# Mutating an antibody Fv against a lipoyl-binding domain-containing protein

The target is a lipoyl-binding domain-containing protein from Actinomycetota.

Target sequence: MAVLVTMPALGEDIVEGTVIRWLKQVGDRVEAGEPLVEVSTDKVDTEIPAEASGELHEIRVPAGRTAPVGTPIAVIEPLADVDDGGPGPGA

Starting Fv, numbered sequentially along each chain: VH: EVTLKESGPALVKPTQTLTLTCTFSGFSLSTGAMGVGWIRQPPGKALEWLANILSNDVKFYNPSLKNRLTISKDTSKNQVVLTMTNMDPVDTATYYCARLYSVVLDVWGQGTMVTVSS VL: DIQMTQSPSSLSASVGDRVTITCLASEDINKNIAWYQQKPGKAPKLLIYADYFLNSGVPSRFSGSGSGTDYTLTISSLQPEDFATYYCQQLLIFPWTFGGGTKVEIK

This is the structural model for those sequences.
Amino acid sequence: MAVLVTMPALGEDIVEGTVIRWLKQVGDRVEAGEPLVEVSTDKVDTEIPAEASGELHEIRVPAGRTAPVGTPIAVIEPLADVDDGGPGPGA
Amino acid sequence: EVTLKESGPALVKPTQTLTLTCTFSGFSLSTGAMGVGWIRQPPGKALEWLANILSNDVKFYNPSLKNRLTISKDTSKNQVVLTMTNMDPVDTATYYCARLYSVVLDVWGQGTMVTVSS
Amino acid sequence: DIQMTQSPSSLSASVGDRVTITCLASEDINKNIAWYQQKPGKAPKLLIYADYFLNSGVPSRFSGSGSGTDYTLTISSLQPEDFATYYCQQLLIFPWTFGGGTKVEIK
């Protein structure tokens, strides 16, 4: 399942944030916890870490644009399967 | 396997407070980009989003119901609780909890029907 | 609030038909849409998220597309298990809002 990276809620009164810059490009491999994007709000500038490991598949909010809190700003496609080793039911 | 199950009273009188518990398994609200949302559906009608709670305890409420809703979690019990005050017959609906994966409601509980009548 | 207007409200179709369901958002939602299937007495099932991403286990005959305010769920060849009510949901801004639903019935 692709992971939607969202504009974070950094406080009760913060309703939006602005993407300052992307620290990765579409097609780049990212690791969970790695800084992905720098965002600015009325109260704080911060780096948002990647929530999952995989490939940065899509940037939906480019640098310089503002998005509401909770809005998807990028898509990470997990690498084909982490083999969990469970007996699969199917082919 | 991710599962969620709603529990609470099937019948509530007008003006009473409804308390619903979502008990889930297969994921945790202690870390990560996880959450739980509540959605209701009146009989034969469309779905209405109520509230979300995230693993970092950030909460969102439908503003049309903001003064009536409270959402909380007990991460150790894998439970989320929704409280809705001043119930009215128009609040008769099936109430669902669902897992938020990022912002996607990807796994839903079976729902619990709550009837509000005198 | 973003209003989601779903059309048609119902349709009749035969097995094997191509079915399209339209959802119009009251403002640009930038592909932030999800689609759900619901059968009577059952919980909704997520089909499509973020415009065109297929949820795990969903048959490939389901697809989503669109941009701006206009979005479509397509079932390329309707199967007997696809007779259900379908809902769109915008996931751009709170409050999240759903379309009124499209009931797909057997002809």
């Amino acid at each position: 399942m692709a992971v939607l990276v969202t504009m974070p809620a950094l406080g009760e009164d913060i309703v939006e944030g602005t993407v300052i810059r992307w620290l990765k490009q579409v097609g780049d491999r990212v690791e969970a916890g790695e800084p992905l994007v720098e965002v600015s709000t009325d109260k704080v500038d911060t780096e948002i870490p990647a929530e999952a490991s995989g490939e940065l598949h899509e940037i939906r909010v480019p640098a310089g644009r503002t998005a509401p809190v909770g809005t998807p700003i990028a898509v990470i496609e997990p690498l084909a399967d982490v083999d969990d080793g469970g007996p699969g039911p199917g082919a | 396997e991710v599962t969620l199950k709603e529990s609470g009273p099937a019948l509530v009188k007008p003006t009473q407070t409804l308390t619903l518990t979502c008990t889930f398994s297969g994921f945790s609200l202690s870390t990560g980009a996880m959450g739980v949302g509540w959605i209701r559906q009146p009989p034969g009608k469309a779905l209405e989003w109520l509230a979300n709670i995230l693993s970092n305890d950030v909460k969102f409420y439908n503003p049309s119901l903001k003064n009536r809703l409270t959402i909380s979690k007990d991460t150790s019990k894998n439970q989320v609780v929704l409280t809705m005050t001043n119930m009215d017959p128009v609040d008769t609906a099936t109430y669902y909890c669902a897992r938020l994966y990022s912002v996607v409601l990807d796994v839903w509980g079976q729902g619990t029907m709550v009837t509000v009548s005198s | 609030d973003i209003q989601m207007t779903q059309s048609p409200s119902s349709l009749s179709a035969s097995v094997g038909d191509r079915v399209t369901i339209t959802c119009l958002a009251s403002e640009d939602i930038n592909k932030n849409i999800a689609w759900y299937q619901q059968k009577p007495g059952k919980a909704p099932k997520l089909l499509i998220y973020a415009d065109y991403f297929l949820n795990s286990g969903v048959p490939s005959r389901f697809s989503g597309s669109g941009s701006g305010t206009d979005y479509t769920l397509t079932i390329s060849s309707l199967q007997p298990e696809d007779f259900a009510t379908y809902y769109c949901q915008q996931l751009l801004i709170f409050p999240w809002t759903f379309g009124g639903g499209t009931k797909v019935e057997i002809k």

All structures and binding effects described here are computed predictions, not measurements.

## VL Tyr52His

VL Tyr52, in CDR-L2, hydrogen-bonds to target Glu58. With histidine here, the mutant is expected to be a much weaker binder. The model cannot place it on the target with confidence, so losing that bond is only a possible explanation. Tyrosine stays.

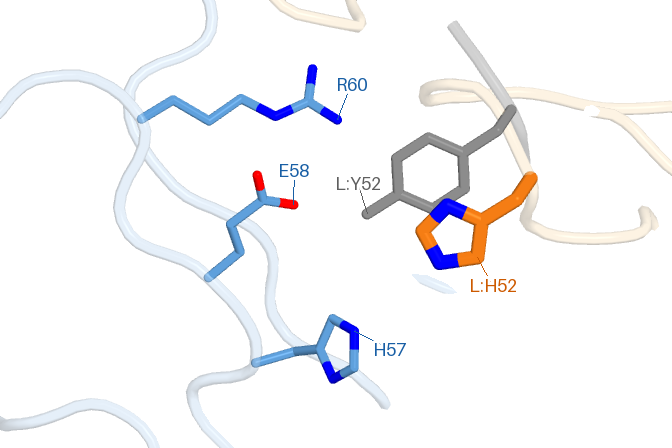
VL Tyr52His, with the old side chain gray, the new one orange, and target His57, Glu58 and Arg60 blue. The close-ups each come from a single predicted structure, whose polar contacts are dashed; the text counts only contacts that most of the models share.

## VH Ala33Leu

VH Ala33, in CDR-H1, rests against target Glu51. Leucine makes the Fv far more likely to bind, by the model, and joins the parent sequence.

It keeps Glu51 and also reaches target Val3, probably covering a hydrophobic patch that alanine leaves open. Elsewhere, VL Tyr49 gains packing against target Leu4 while VH Ser102 loses it, and VL Phe53 leaves target His57.

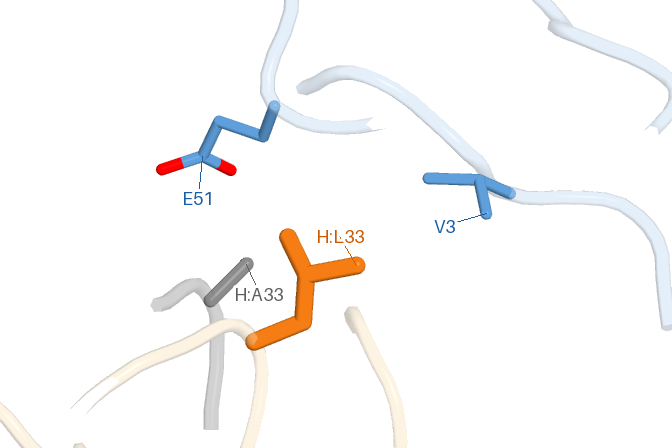
VH Ala33Leu beside target Val3 and Glu51.

## VL Tyr52Asn

In the new parent sequence, VL Tyr52 hydrogen-bonds to target His57. The asparagine mutant is expected to be a much weaker binder and is dropped. Asparagine finds no lasting contact, and VH Phe60 loses target Val69. Although it can form hydrogen bonds, this side chain seems too short to reach a partner.

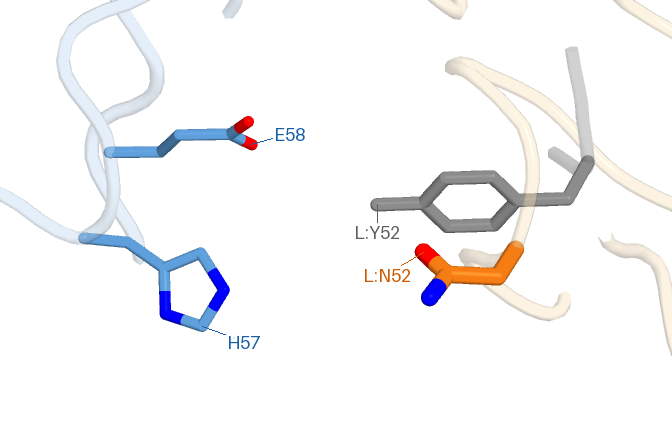
VL Tyr52Asn near target His57 and Glu58.

## VL Tyr52His

Histidine again replaces VL Tyr52, now with VH Leu33 present and the tyrosine bonded to target His57. By the model, this mutant is about as likely to bind as the parent sequence, which is retained.

The new ring only grazes target His57. Perhaps the improved VH packing lets the interface tolerate a smaller aromatic ring that was costly before.

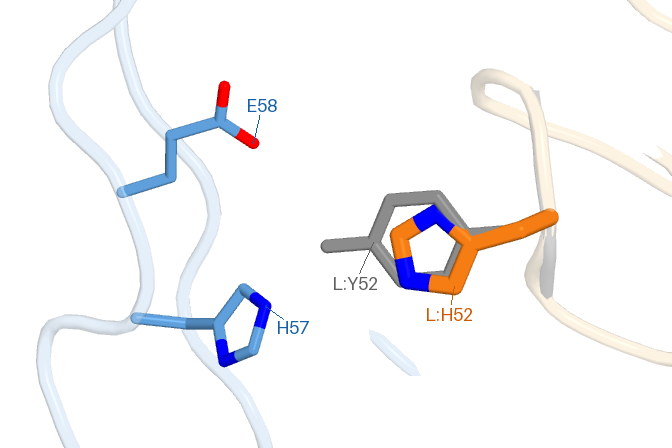
VL Tyr52His near target His57 and Glu58.

## VH Leu33Val and VH Tyr101Arg

Valine replaces VH Leu33, which touches target Val3 and Glu51, and arginine replaces CDR-H3's Tyr101, which lies against target Met1 and Val3. The result is expected to be a weaker binder, so neither is kept.

Valine holds Glu51 and arginine holds Met1, but both lose Val3. Uncovering that hydrophobic residue is a plausible cost, though the two effects cannot be separated.

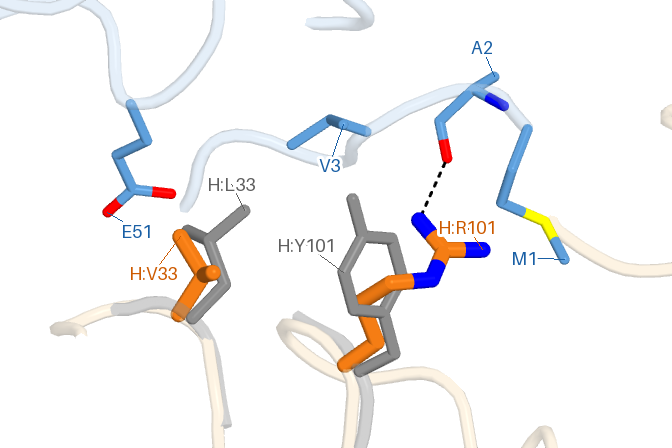
VH Leu33Val and Tyr101Arg with target Met1, Ala2, Val3 and Glu51.

## VH Leu33Trp

VH Leu33, spanning target Val3 and Glu51, now becomes tryptophan. The model makes this mutant less likely to bind, and leucine stays. Despite its size, tryptophan touches Glu51 and misses Val3, which suggests that shape matters more here than bulk.

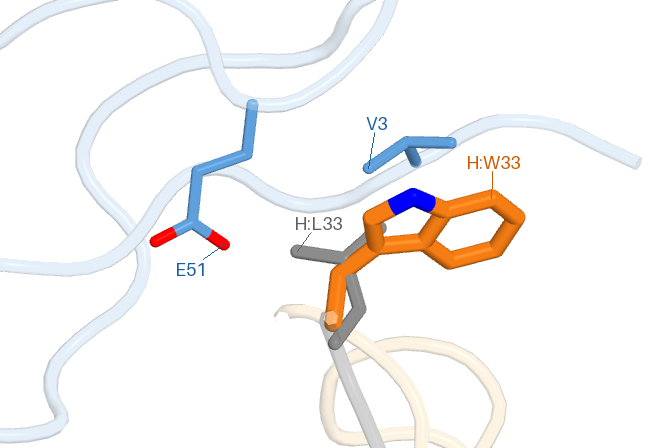
VH Leu33Trp beside target Val3 and Glu51.

## VL Leu91Ile

VL Leu91, in CDR-L3, lightly brushes target Leu4 and Pro72. Isoleucine is expected to give a stronger binder and is carried forward.

Its own contacts are just as faint, while VL Phe53 regains target His57 and VH Val103 loses target Thr6. Branching nearer the backbone may settle the loop, but the contacts offer no clear explanation.

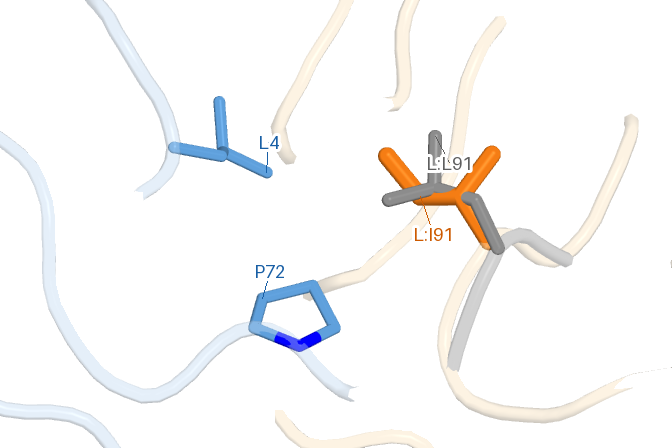
VL Leu91Ile with target Leu4 and Pro72.

## VL Phe94Pro

Further along CDR-L3, VL Phe94 skims target Val69 and Gly70. With proline, binding is far less likely, by the model, so phenylalanine remains. Proline makes no stable contact. Such a large penalty for losing so little suggests that its constrained backbone distorts the loop, or that the aromatic ring supports the Fv itself.

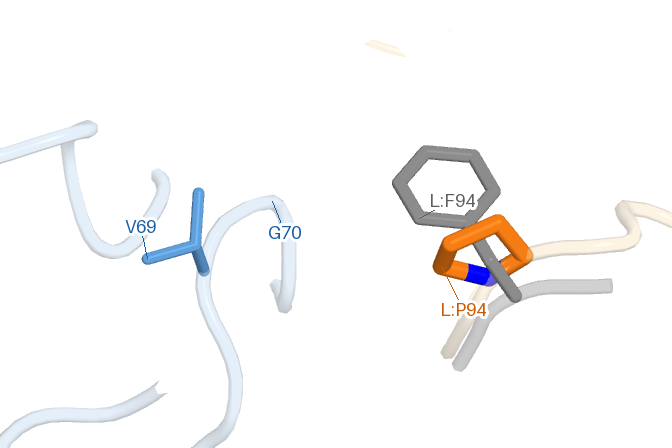
VL Phe94Pro near target Val69 and Gly70.

## VH Ser102Phe

VH Ser102, in CDR-H3, hydrogen-bonds to the backbone of target Leu4. The phenylalanine mutant is expected to be a far weaker binder and is set aside. No reliable bound arrangement emerges. Phenylalanine lacks serine's hydroxyl and is probably too large to sit so near the target's main chain.

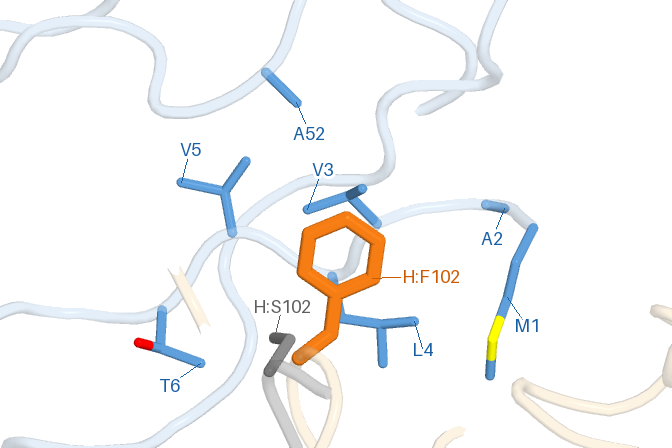
VH Ser102Phe laid onto the parent sequence's pose, with target Met1 through Thr6 and Ala52.

## VH Val103Leu

Next door, VH Val103 sits against target Leu4. Lengthening it to leucine leaves the Fv much less likely to bind, by the model, and valine stays.

Leucine touches more of the target, reaching Leu4, Thr6 and Pro72, but VL Tyr49 loses its contact with Leu4. The extra bulk may crowd an already snug site.

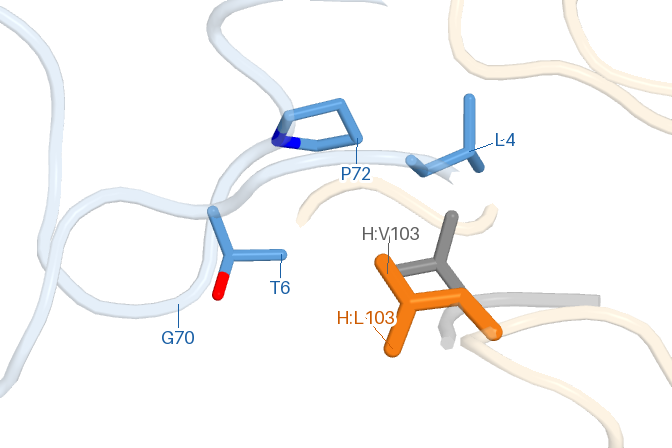
VH Val103Leu among target Leu4, Thr6, Gly70 and Pro72.

## VH Met34Ile

VH Met34, in CDR-H1, just reaches Gly85 and Gly86 in the target's tail. The isoleucine mutant is expected to bind about equally well and is not adopted. It packs against target Pro87, but this glycine-rich tail is probably too flexible to offer much grip.

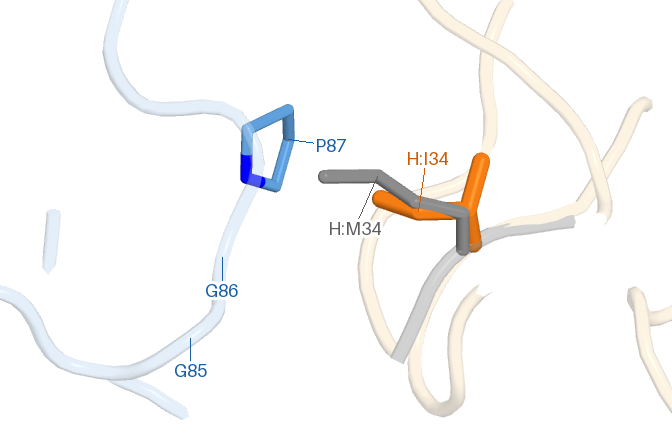
VH Met34Ile near target Gly85, Gly86 and Pro87.

## VL Lys31Glu and VL Tyr49Leu

VL Lys31, in CDR-L1, hydrogen-bonds through its backbone to target Arg60. Framework residue VL Tyr49 covers target Met1, Ala2 and Leu4 and bonds to the Ala2 backbone. Changing them to glutamate and leucine is expected to give a weaker binder, and both are discarded.

Glutamate keeps the backbone bond and adds a salt bridge to Arg60, but sits near the like charge of target Glu58. Leucine retains only Leu4. Repulsion, a looser hold on the target's N-terminus, or both could be responsible.

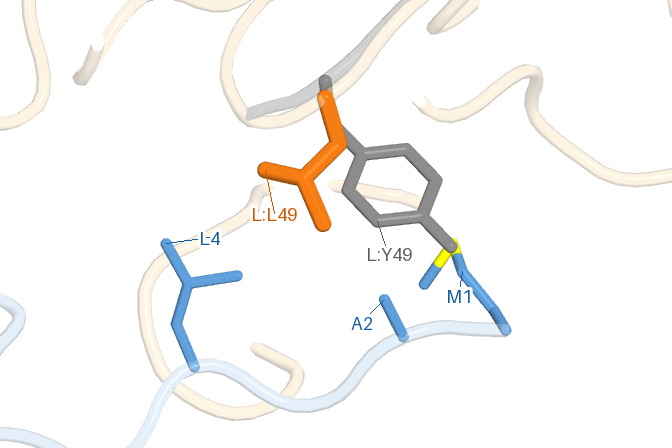
VL Tyr49Leu with target Met1, Ala2 and Leu4.

## VL Leu92Asn

The backbone of VL Leu92, in CDR-L3, hydrogen-bonds to target Thr71. By the model, the asparagine mutant is more likely to bind, and it becomes the parent sequence. The bond persists, and VH Val103 recovers target Thr6. A compact polar side chain may let the neighboring loops seat better.

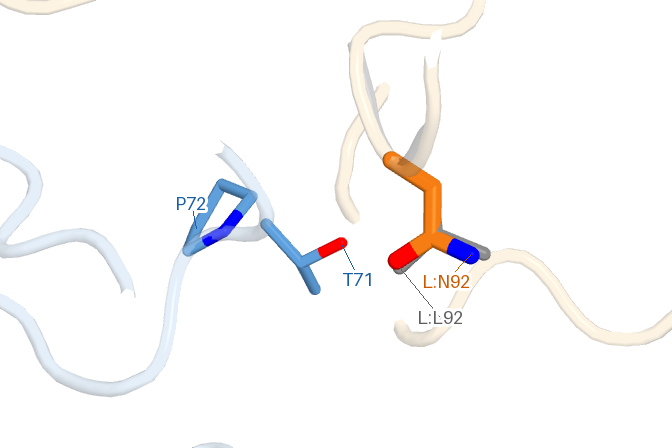
VL Leu92Asn beside target Thr71 and Pro72.

## VL Asn55Ala

VL Asn55, in CDR-L2, has only a glancing contact with target Met1. Alanine leaves expected binding essentially unchanged, and the parent sequence stands. The contact disappears, so it probably contributes little.

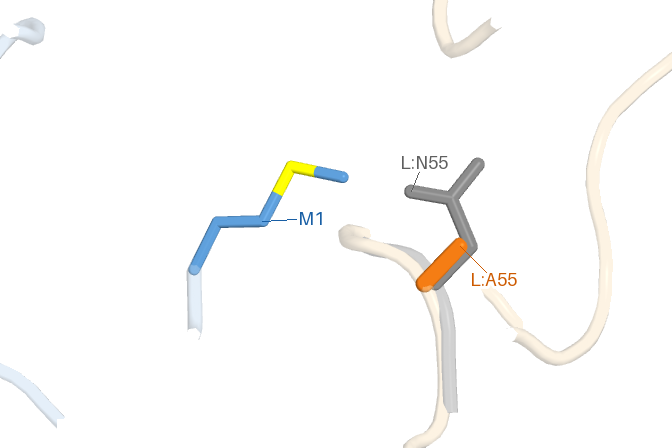
VL Asn55Ala near target Met1.

## VH Gly32Ala and VL Lys31Gln

VH Gly32, in CDR-H1, has no consistent target contact, while VL Lys31 makes its backbone bond to target Arg60. With alanine and glutamine in their places, the Fv is expected to be a stronger binder. Both are carried forward.

The contacts are unchanged and do not explain the gain. Alanine might stiffen its loop, and glutamine removes a positive charge near Arg60, but neither can be credited alone.

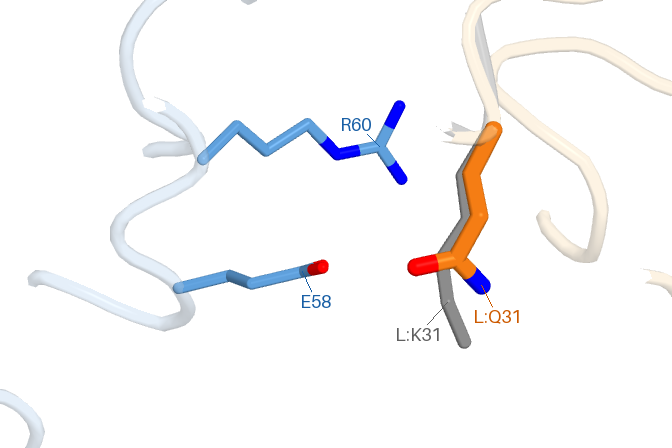
VL Lys31Gln with target Glu58 and Arg60.

## VL Tyr52Asn and VL Asn92Leu

VL Tyr52 now hydrogen-bonds to target His57 and Glu58, and the VL Asn92 backbone to target Thr71. Putting asparagine at 52 and leucine back at 92 makes binding less likely, by the model, so neither is kept.

VL Asn52 loses both bonds, while VL Leu92 keeps its bond and adds packing against Thr71. Earlier single mutants disfavor both residues, so each may contribute.

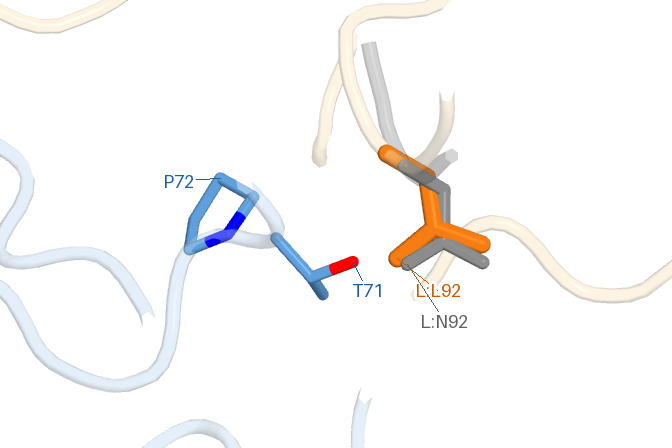
VL Asn92Leu beside target Thr71 and Pro72.

## VH Leu33Trp and VL Tyr52Asp

Tryptophan replaces VH Leu33 over target Val3 and Glu51, and aspartate replaces VL Tyr52, the partner of target His57 and Glu58. This mutant is expected to be a much weaker binder and is dropped.

Tryptophan trades target Val3 for target Ala52, and aspartate makes no lasting contact. Both sites probably suffer, and target Glu58 may also repel the new negative charge.

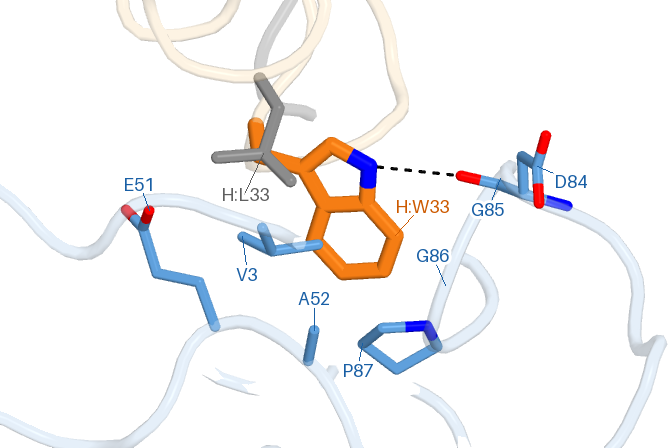
VH Leu33Trp with target Val3, Glu51, Ala52 and Asp84 through Pro87.

## VL Gln31Pro

VL Gln31 holds target Arg60 through a backbone hydrogen bond. Proline makes the Fv far less likely to bind, by the model, and glutamine stays.

That bond vanishes, along with those from VL Asn30 to the Arg60 backbone and from VL Tyr52 to target His57. Lysine, glutamate and glutamine all preserve the bond at position 31, so proline probably reshapes the loop.

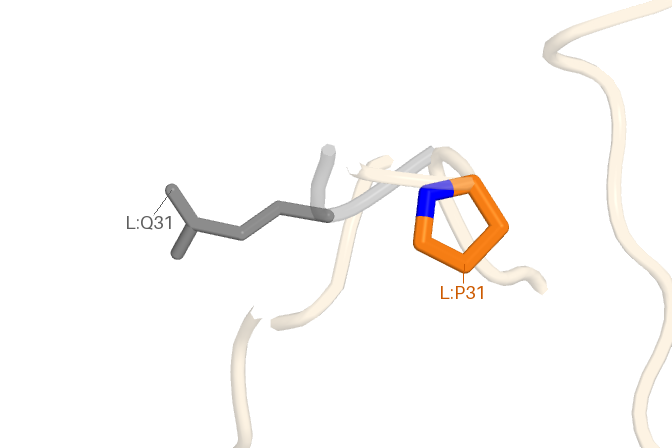
VL Gln31Pro, with the previous binder laid onto the mutant's pose.

## The final design and what the target wants

The best design combines VH Gly32Ala and Ala33Leu with VL Lys31Gln, Leu91Ile and Leu92Asn. It is expected to be a much stronger binder than the starting Fv, and its interface is predicted with confidence.

Final sequence: VH: EVTLKESGPALVKPTQTLTLTCTFSGFSLSTALMGVGWIRQPPGKALEWLANILSNDVKFYNPSLKNRLTISKDTSKNQVVLTMTNMDPVDTATYYCARLYSVVLDVWGQGTMVTVSS VL: DIQMTQSPSSLSASVGDRVTITCLASEDINQNIAWYQQKPGKAPKLLIYADYFLNSGVPSRFSGSGSGTDYTLTISSLQPEDFATYYCQQINIFPWTFGGGTKVEIK

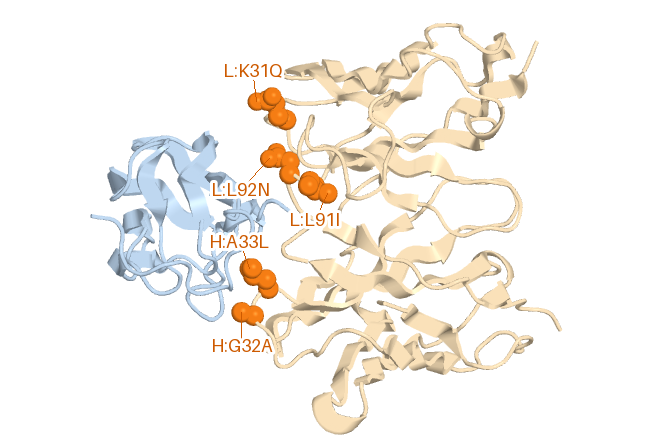
The final complex, with the target pale blue, the binder pale orange and side chains that differ from the start as orange spheres.

The predictions favor a closely fitted cover over the target's largely hydrophobic N-terminal stretch. That means leucine at VH 33 to reach target Val3, and aromatic rings at VH Tyr101 and VL Tyr49 around target Met1. It also means a small hydrogen-bonding residue at VH Ser102 for the target's Leu4 backbone, with a compact valine at VH 103.

Around target His57, Glu58 and Arg60, they favor a long polar aromatic at VL 52, with tyrosine more dependable than histidine, and a CDR-L1 backbone free to hydrogen-bond. Near target Thr71 and Pro72, they prefer isoleucine at VL 91 and asparagine at VL 92.

The changes to avoid, by the model, are proline at VL 31 or 94, short polar residues at VL 52, and extra bulk at VH 102, at VH 103 or beyond leucine at VH 33. This target appears to reward a good fit more than added contact.